Substitutions in a helical minibinder against the AKT-2 PH domain

The site on the PH domain of the Caenorhabditis elegans serine/threonine-protein kinase AKT-2 posed a mixed chemical problem. A loop presented histidine and isoleucine side chains, surfaces suited to nonpolar cover, while nearby arginines called for polar or charged partners. The binder, an 81-residue protein with three helices, had to accommodate both. All structures and outcomes here came from structure prediction, and none was checked by experiment.

Target sequence: DIVIESWLHKKGEHIRNWRPRYFILFRDGTLLGFRSKPKEDQPLPEPLNNFMIRDAATVCLDKPRPNMFIVRCLQWTTVIERTFYADSADFRQMWIEAIQAVSS

Starting binder sequence: SKVPSKARRRILKAAEKIKRKAYAAFDAHKNTSSKKEKARLHKMLVRNLAIAEELHEEAKGDPELAEKVMKVVDIVADGPN

A model of the two together, with the target as the first chain:
């Protein structure tokens, strides 16, 4: 049950370059990232990124790139942080609202 | 396939080594507070990403091999899930 899906750029965790990834957020809080858009008539391929959106906080930034947002989630006892930018401020807002909707 | 079987075996072995080193580096980075150790791990990951990308270029005559190598490139580039 998909809440939102689109291309985003995700910052690598150690090699801090931006890379385009196709993200799908499910109603249960699962956030999956892929190298290419999955085909609708086939099983989902193995994701590159797999997070659980639970107790998430978001922060918007416009530097060093416009339309950035950071998602901070609690994973058991560790807070993780992932950084993205969207193609537009509208898409960023849609993602933030979707993340807030699934995280409560 | 345009990739000879000897080259295919070499590429797979090298890619698997890079994948193993990347996961070890991710774990070491998580478990250290040393700025020097984090810098060393970062430099090693950058170097191994470049090597993995070169292996992917060598694999382009063999789509299945190229896909396997590209997964390793993505692991190093993104970091752990």
């Amino acid at each position: 049950d998909i809440v939102i899906e689109s291309w985003l750029h995700k910052k690598g965790e150690h090699i801090r370059n931006w890379r385009p990834r196709y993200f799908i957020l499910f109603r249960d809080g699962t956030l999956l990232g892929f190298r290419s858009k999955p085909k609708e008539d086939q099983p989902l391929p193995e994701p590159l990124n797999n997070f659980m959106i639970r107790d998430a906080a978001t922060v918007c930034l416009d530097k060093p790139r416009p339309n950035m947002f950071i998602v901070r989630c609690l994973q058991w006892t560790t807070v993780i942080e992932r950084t993205f930018y969207a193609d537009s401020a509208d898409f960023r807002q849609m993602w933030i609202e979707a993340i807030q909707a699934v995280s409560s | 396939s345009k990739v000879p079987s000897k080259a295919r075996r070499r590429i797979l072995k090298a890619a698997e080594k890079i994948k193993r080193k990347a996961y070890a580096a991710f774990d070491a980075h998580k478990n250290t507070s040393s700025k020097k150790e984090k810098a060393r791990l970062h430099k090693m990951l950058v170097r191994n990403l470049a090597i993995a990308e070169e292996l992917h270029e060598e694999a382009k005559g063999d789509p299945e091999l190229a896909e396997k190598v590209m997964k390793v490139v993505d692991i190093v580039a993104d970091g752990p899930n």

In the starting model, binder helices 1 and 2 enclosed target His14 and Ile15, while helix 3 lay against target Arg19, Arg21 and Arg35. Each variant was built from and compared with the working design, the best one so far. All substitutions were in the binder.

Variant 1. His29Lys with Val46Ile was predicted to bind much worse. His29 in helix 1 had rested against target His14, and Val46 in helix 2 against target Ile15. No reliable binding pose remained. Losing a flat ring or adding bulk could each have disturbed the fit around the loop.

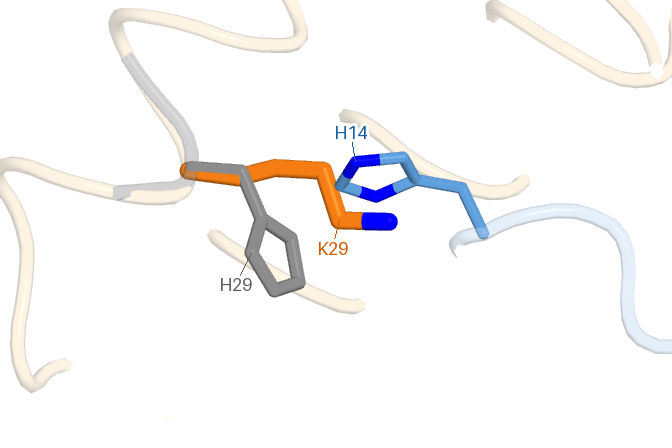
His29Lys near target His14, with the old side chain gray, the new one orange and target residues blue. Dashes in these pictures mark polar contacts in a single prediction; the discussion ignores those that don't recur across predictions.

Variant 2. Leu45Tyr and Val76Leu together were computed to be strongly unfavorable. Leu45 in helix 2 had touched both target His14 and Ile15, whereas Val76 in helix 3 only grazed Ile15. The model found no dependable pose, perhaps because tyrosine was too bulky for this central position.

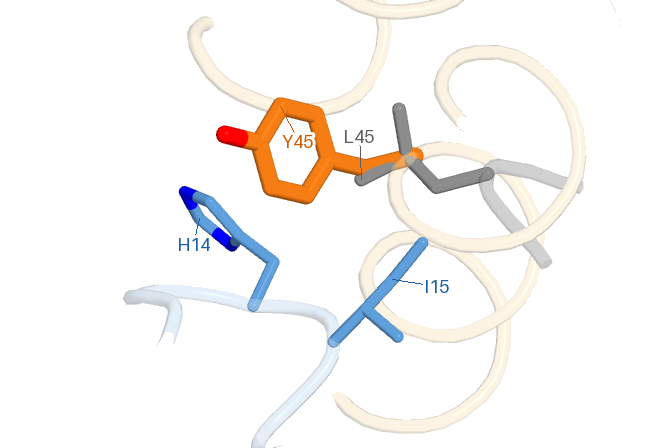
Leu45Tyr beside target His14 and Ile15.

Variant 3. Glu53Lys plus Met70Leu also gave far worse predicted binding. Glu53 in helix 2 had no consistent target contact, and Met70 in helix 3 had leaned on target Arg35. The pose became uncertain. Reversing a charge to positive may have suited this arginine-rich site poorly, although branched leucine could also have contributed.

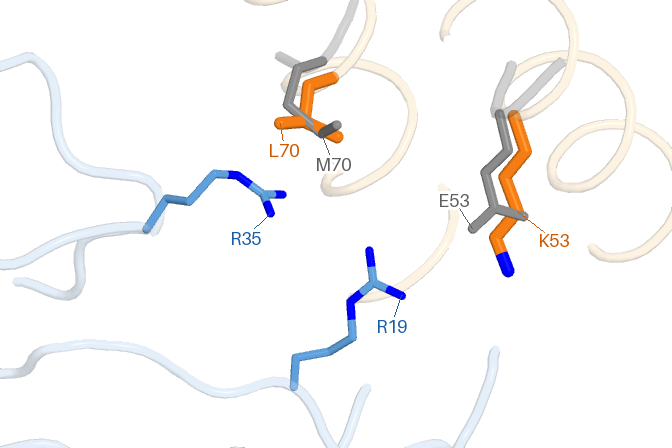
Met70Leu and Glu53Lys, with target Arg19 and Arg35.

Variant 4. The pair Leu45Phe and Leu49Lys was computed to be highly unfavorable. Both helix 2 leucines had covered target Ile15, and the variant lacked a trustworthy pose. A rigid ring and a charged amine were plausibly poor replacements around an aliphatic side chain.

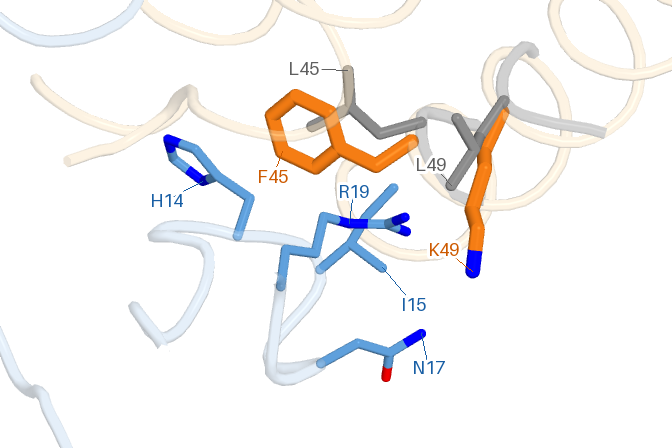
Leu49Lys and Leu45Phe near target His14, Ile15, Asn17 and Arg19.

Variant 5. With Leu45Val and Asp78Gly, the binder was predicted to bind far worse. Asp78 in helix 3 had formed a salt bridge with target Arg21, a hydrogen bond with target Asn49 and a backbone-to-backbone hydrogen bond with target Glu13. Glycine removed the carboxylate, while valine shortened the reach toward the loop. Either could explain why no clear pose emerged.

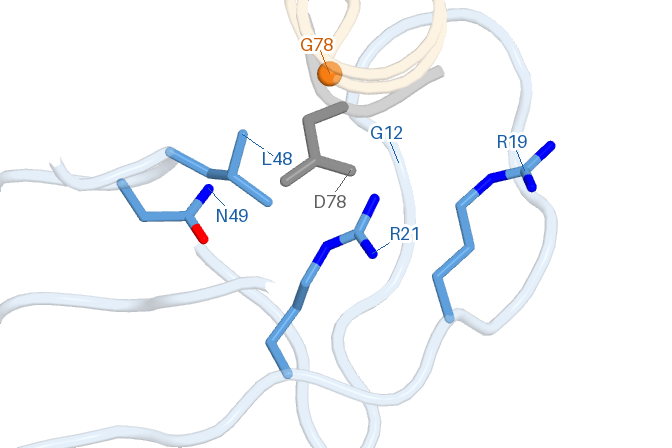
Asp78Gly with target Arg19, Arg21, Leu48 and Asn49.

Variant 6. Gly79Asn alone was computed to be strongly unfavorable. This loop glycine, just beyond helix 3, had only brushed target Glu13 and His14, yet its replacement left the pose unresolved. Such light contacts did not explain the loss. The position may have needed glycine's small size or backbone freedom.

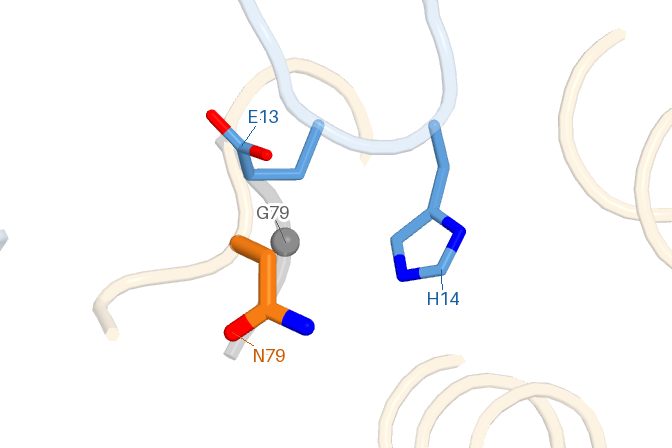
Gly79Asn next to target Glu13 and His14.

Variant 7. Ala24Lys with His42Glu was predicted to bind better and became the working design. In helix 2, His42 had skimmed target His14 and Ile15, whereas Glu42 formed a salt bridge with target Arg16. Position 24 in helix 1 had no lasting target contact in either form. The new charge pair was the likelier source of the gain, though it was not tested alone.

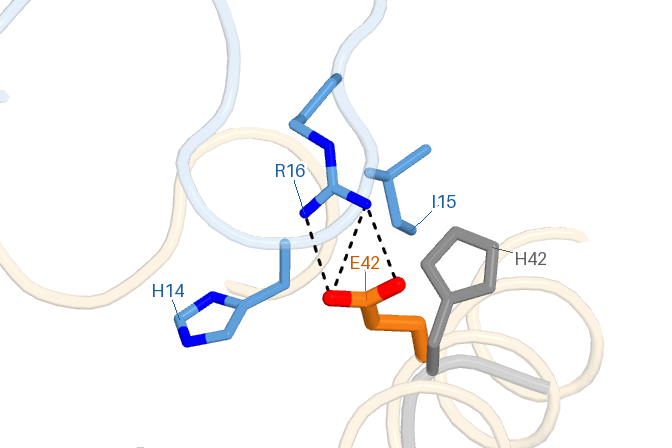
His42Glu with target His14, Ile15 and Arg16.

Variant 8. Combining Leu49Arg and Asn81Arg was computed to be very unfavorable. Leu49 had covered target Ile15, and the terminal Asn81 had lightly touched target residues 48 to 51 and Arg82. The model could no longer place the binder reliably. Two added positive charges, one replacing a nonpolar contact, probably clashed with the site's chemistry.

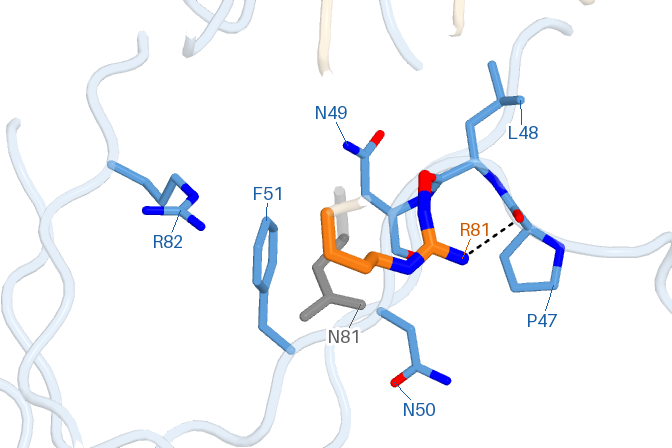
Asn81Arg near target Leu48, Asn49, Asn50, Phe51 and Arg82.

Variant 9. His29Tyr and Asp78Lys made predicted binding much worse, and no credible pose survived. Lysine put a positive charge where aspartate had paired with target Arg21, so repulsion was a reasonable inference. The larger ring at position 29 might also have crowded target His14.

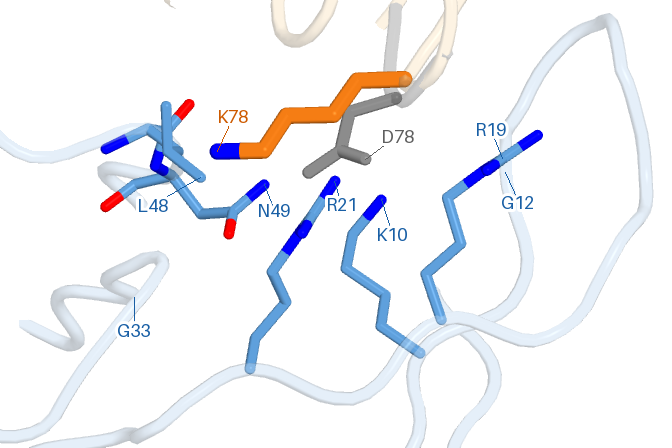
Asp78Lys with target Lys10, Arg19, Arg21 and Asn49.

Variant 10. Asn48Gln plus Val76Leu was computed to be favorable, and both were carried forward. Binder position 48 in helix 2 still had no persistent target contact, and Leu76 grazed target Ile15 as valine had. The contacts did not account for the gain, though glutamine and leucine generally suit helices better than the residues they replaced. Acceptance of Leu76 here pointed toward Leu45Tyr as the problem in variant 2.

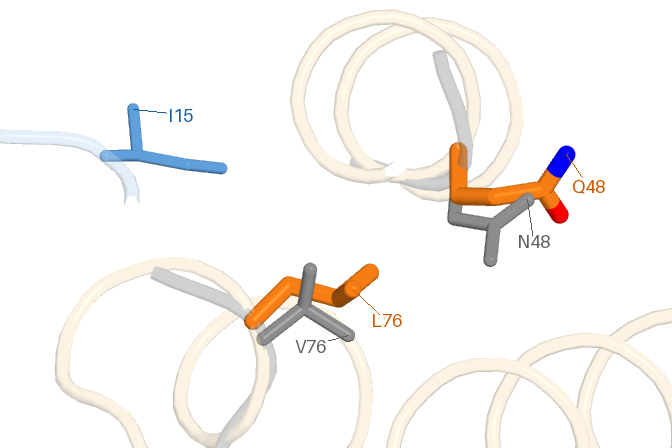
Val76Leu and Asn48Gln, with target Ile15.

Variant 11. Met70Gln was predicted to bind better and joined the working design. Glutamine lay against target Arg35 as methionine had, while binder Asp74 lost its salt bridge to target Arg21. A polar amide may have been a better neighbor for arginine, but no new bond explained the improvement.

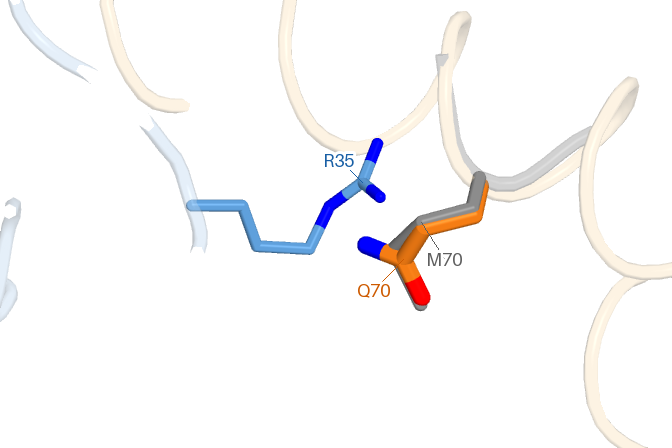
Met70Gln beside target Arg35.

Variant 12. Val46Arg with the reversion Gln70Met was computed to be severely unfavorable. Val46 had contacted target Ile15 and Gln70 target Arg35, but the variant had no well-defined pose. Since methionine had supported a pose earlier, the long, charged arginine beside Ile15 was the stronger suspect.

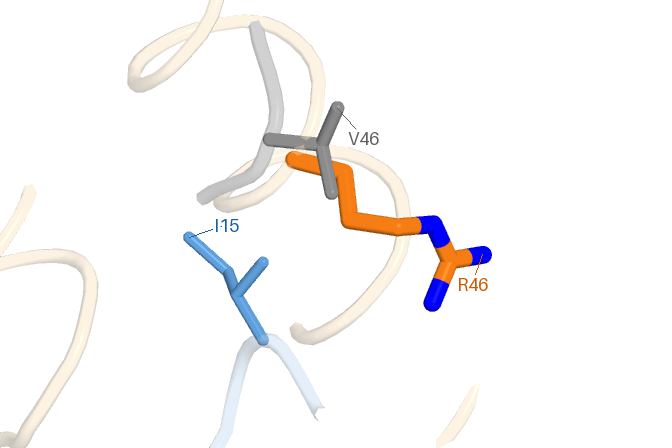
Val46Arg next to target Ile15.

Variant 13. Glu42His and Asp78Asn together were predicted to bind far worse. Glu42 had by then been resting on target His14 as well as pairing with Arg16, and Asp78 had paired with target Arg21. Removing both negative charges probably weakened two separate anchors, and the pose became unreliable.

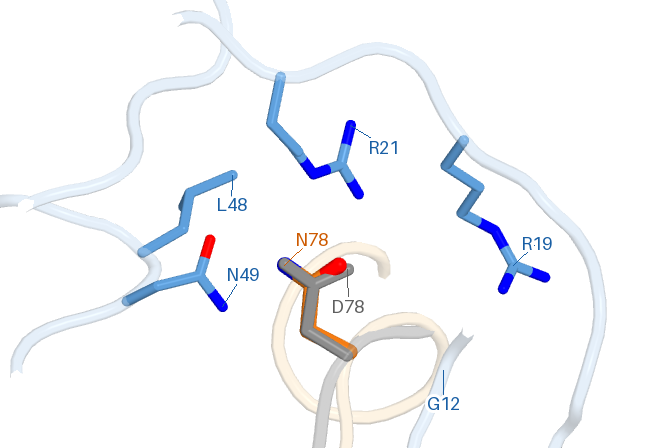
Asp78Asn with target Arg19, Arg21, Leu48 and Asn49.

Variant 14. His29Leu on its own was computed to be unfavorable. Leucine still touched target His14, but binder Glu42 lost its contact with that residue. Histidine's flat, polar ring may have arranged this corner of the interface better than a branched hydrocarbon could.

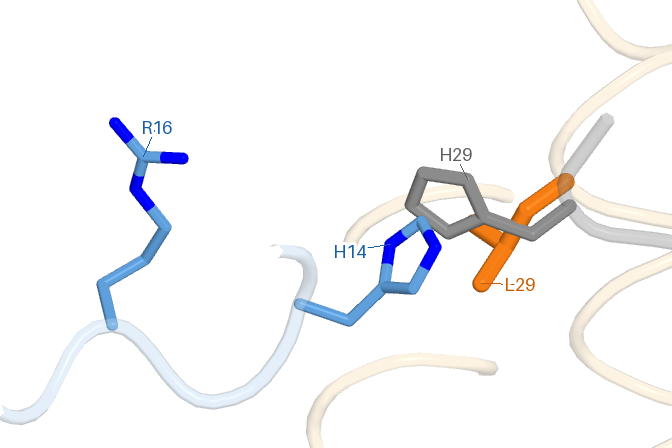
His29Leu near target His14 and Arg16.

Variant 15. His29Gln paired with Asp78Asn was predicted to bind much worse, although it kept a pose. Gln29 hydrogen-bonded to the side chain and backbone of target His14. Asn78 hydrogen-bonded to target Arg21, Asn49 and the Leu48 backbone, but lost the salt bridge and the Glu13 backbone bond. Binder Glu42 traded its Arg16 salt bridge for a bond to that residue's backbone and shifted from target His14 to Ile15. Binder Leu45 also left His14, and Asn81 reached the target Asn50 backbone. The new hydrogen bonds apparently could not replace the lost charge pairs and packing.

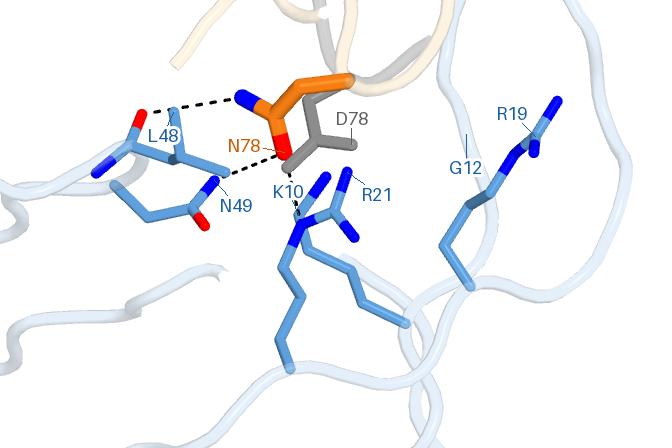
Asp78Asn with target Lys10, Arg21, Leu48 and Asn49.

Variant 16. Glu42His with Gly61Glu was computed to be strongly unfavorable and yielded no convincing pose. Histidine gave up the charge pairing with target Arg16, but it had supported a pose in the starting design. Gly61, in a binder loop with no regular target contact, may therefore have mattered to the fold.

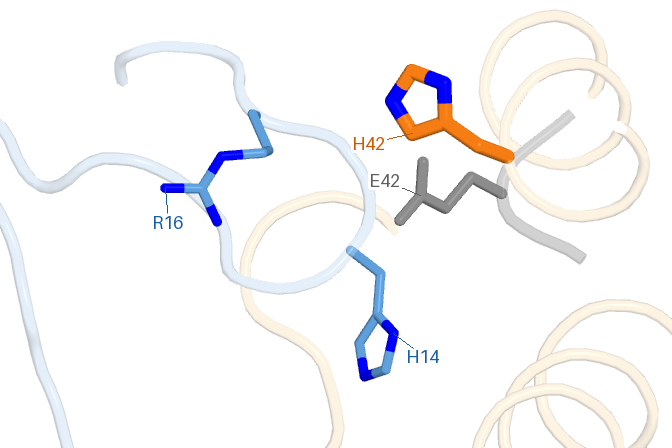
Glu42His beside target His14 and Arg16.

Variant 17. For Glu42Phe and Leu49Tyr, predicted binding was far worse. Phenylalanine removed the partner of target Arg16, and tyrosine put a bulky ring where leucine had met target Ile15. Either might have caused the loss of a dependable pose.

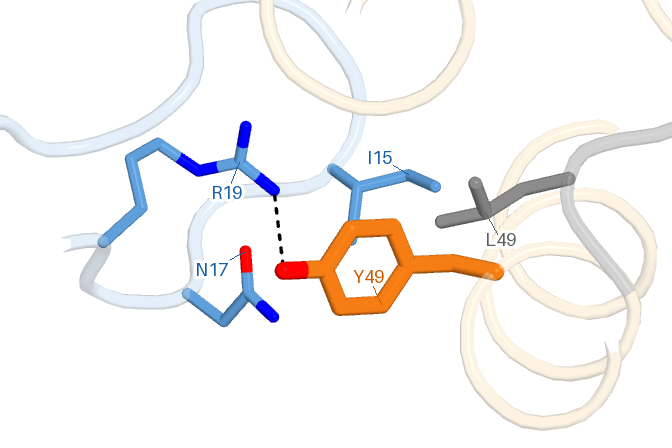
Leu49Tyr near target Ile15, Asn17 and Arg19.

The best design overall was variant 11, carrying Ala24Lys, His42Glu, Asn48Gln, Met70Gln and Val76Leu. It had a confidently modelled interface and was predicted to bind far better than the starting design.

Final binder sequence: SKVPSKARRRILKAAEKIKRKAYKAFDAHKNTSSKKEKARLEKMLVRQLAIAEELHEEAKGDPELAEKVQKVVDILADGPN

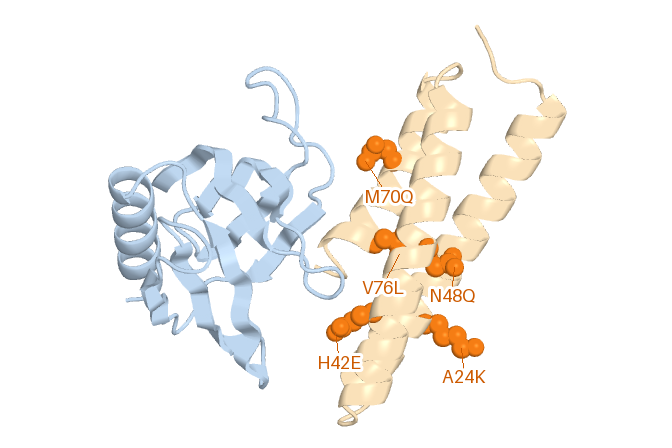
The final complex, with the target pale blue, the binder pale orange and side chains that differ from the start as orange spheres.

The predictions favored a close-fitting cover for the target loop. The binder's Phe26 and His29 supplied rings against target His14, and its Leu45, Val46 and Leu49 supplied medium-sized aliphatic chains around target Ile15. Around this core, they favored acidic binder residues facing the target's arginines: Glu42 with Arg16, Asp78 with Arg21, and Glu67 and Asp74 with Arg35. Neutral, polar Gln70 was preferred to methionine beside Arg35. Binder Ala77 lay against target Arg19 and bonded to it through its own backbone, while Asp78 also held target Glu13 and Asn49.

The predictions disfavored leucine in place of binder His29 and asparagine in place of Gly79, each tested alone. On the weaker evidence of paired substitutions, they also argued against bulky or positively charged side chains around target Ile15, and against giving up the negative charge at binder position 42 or 78.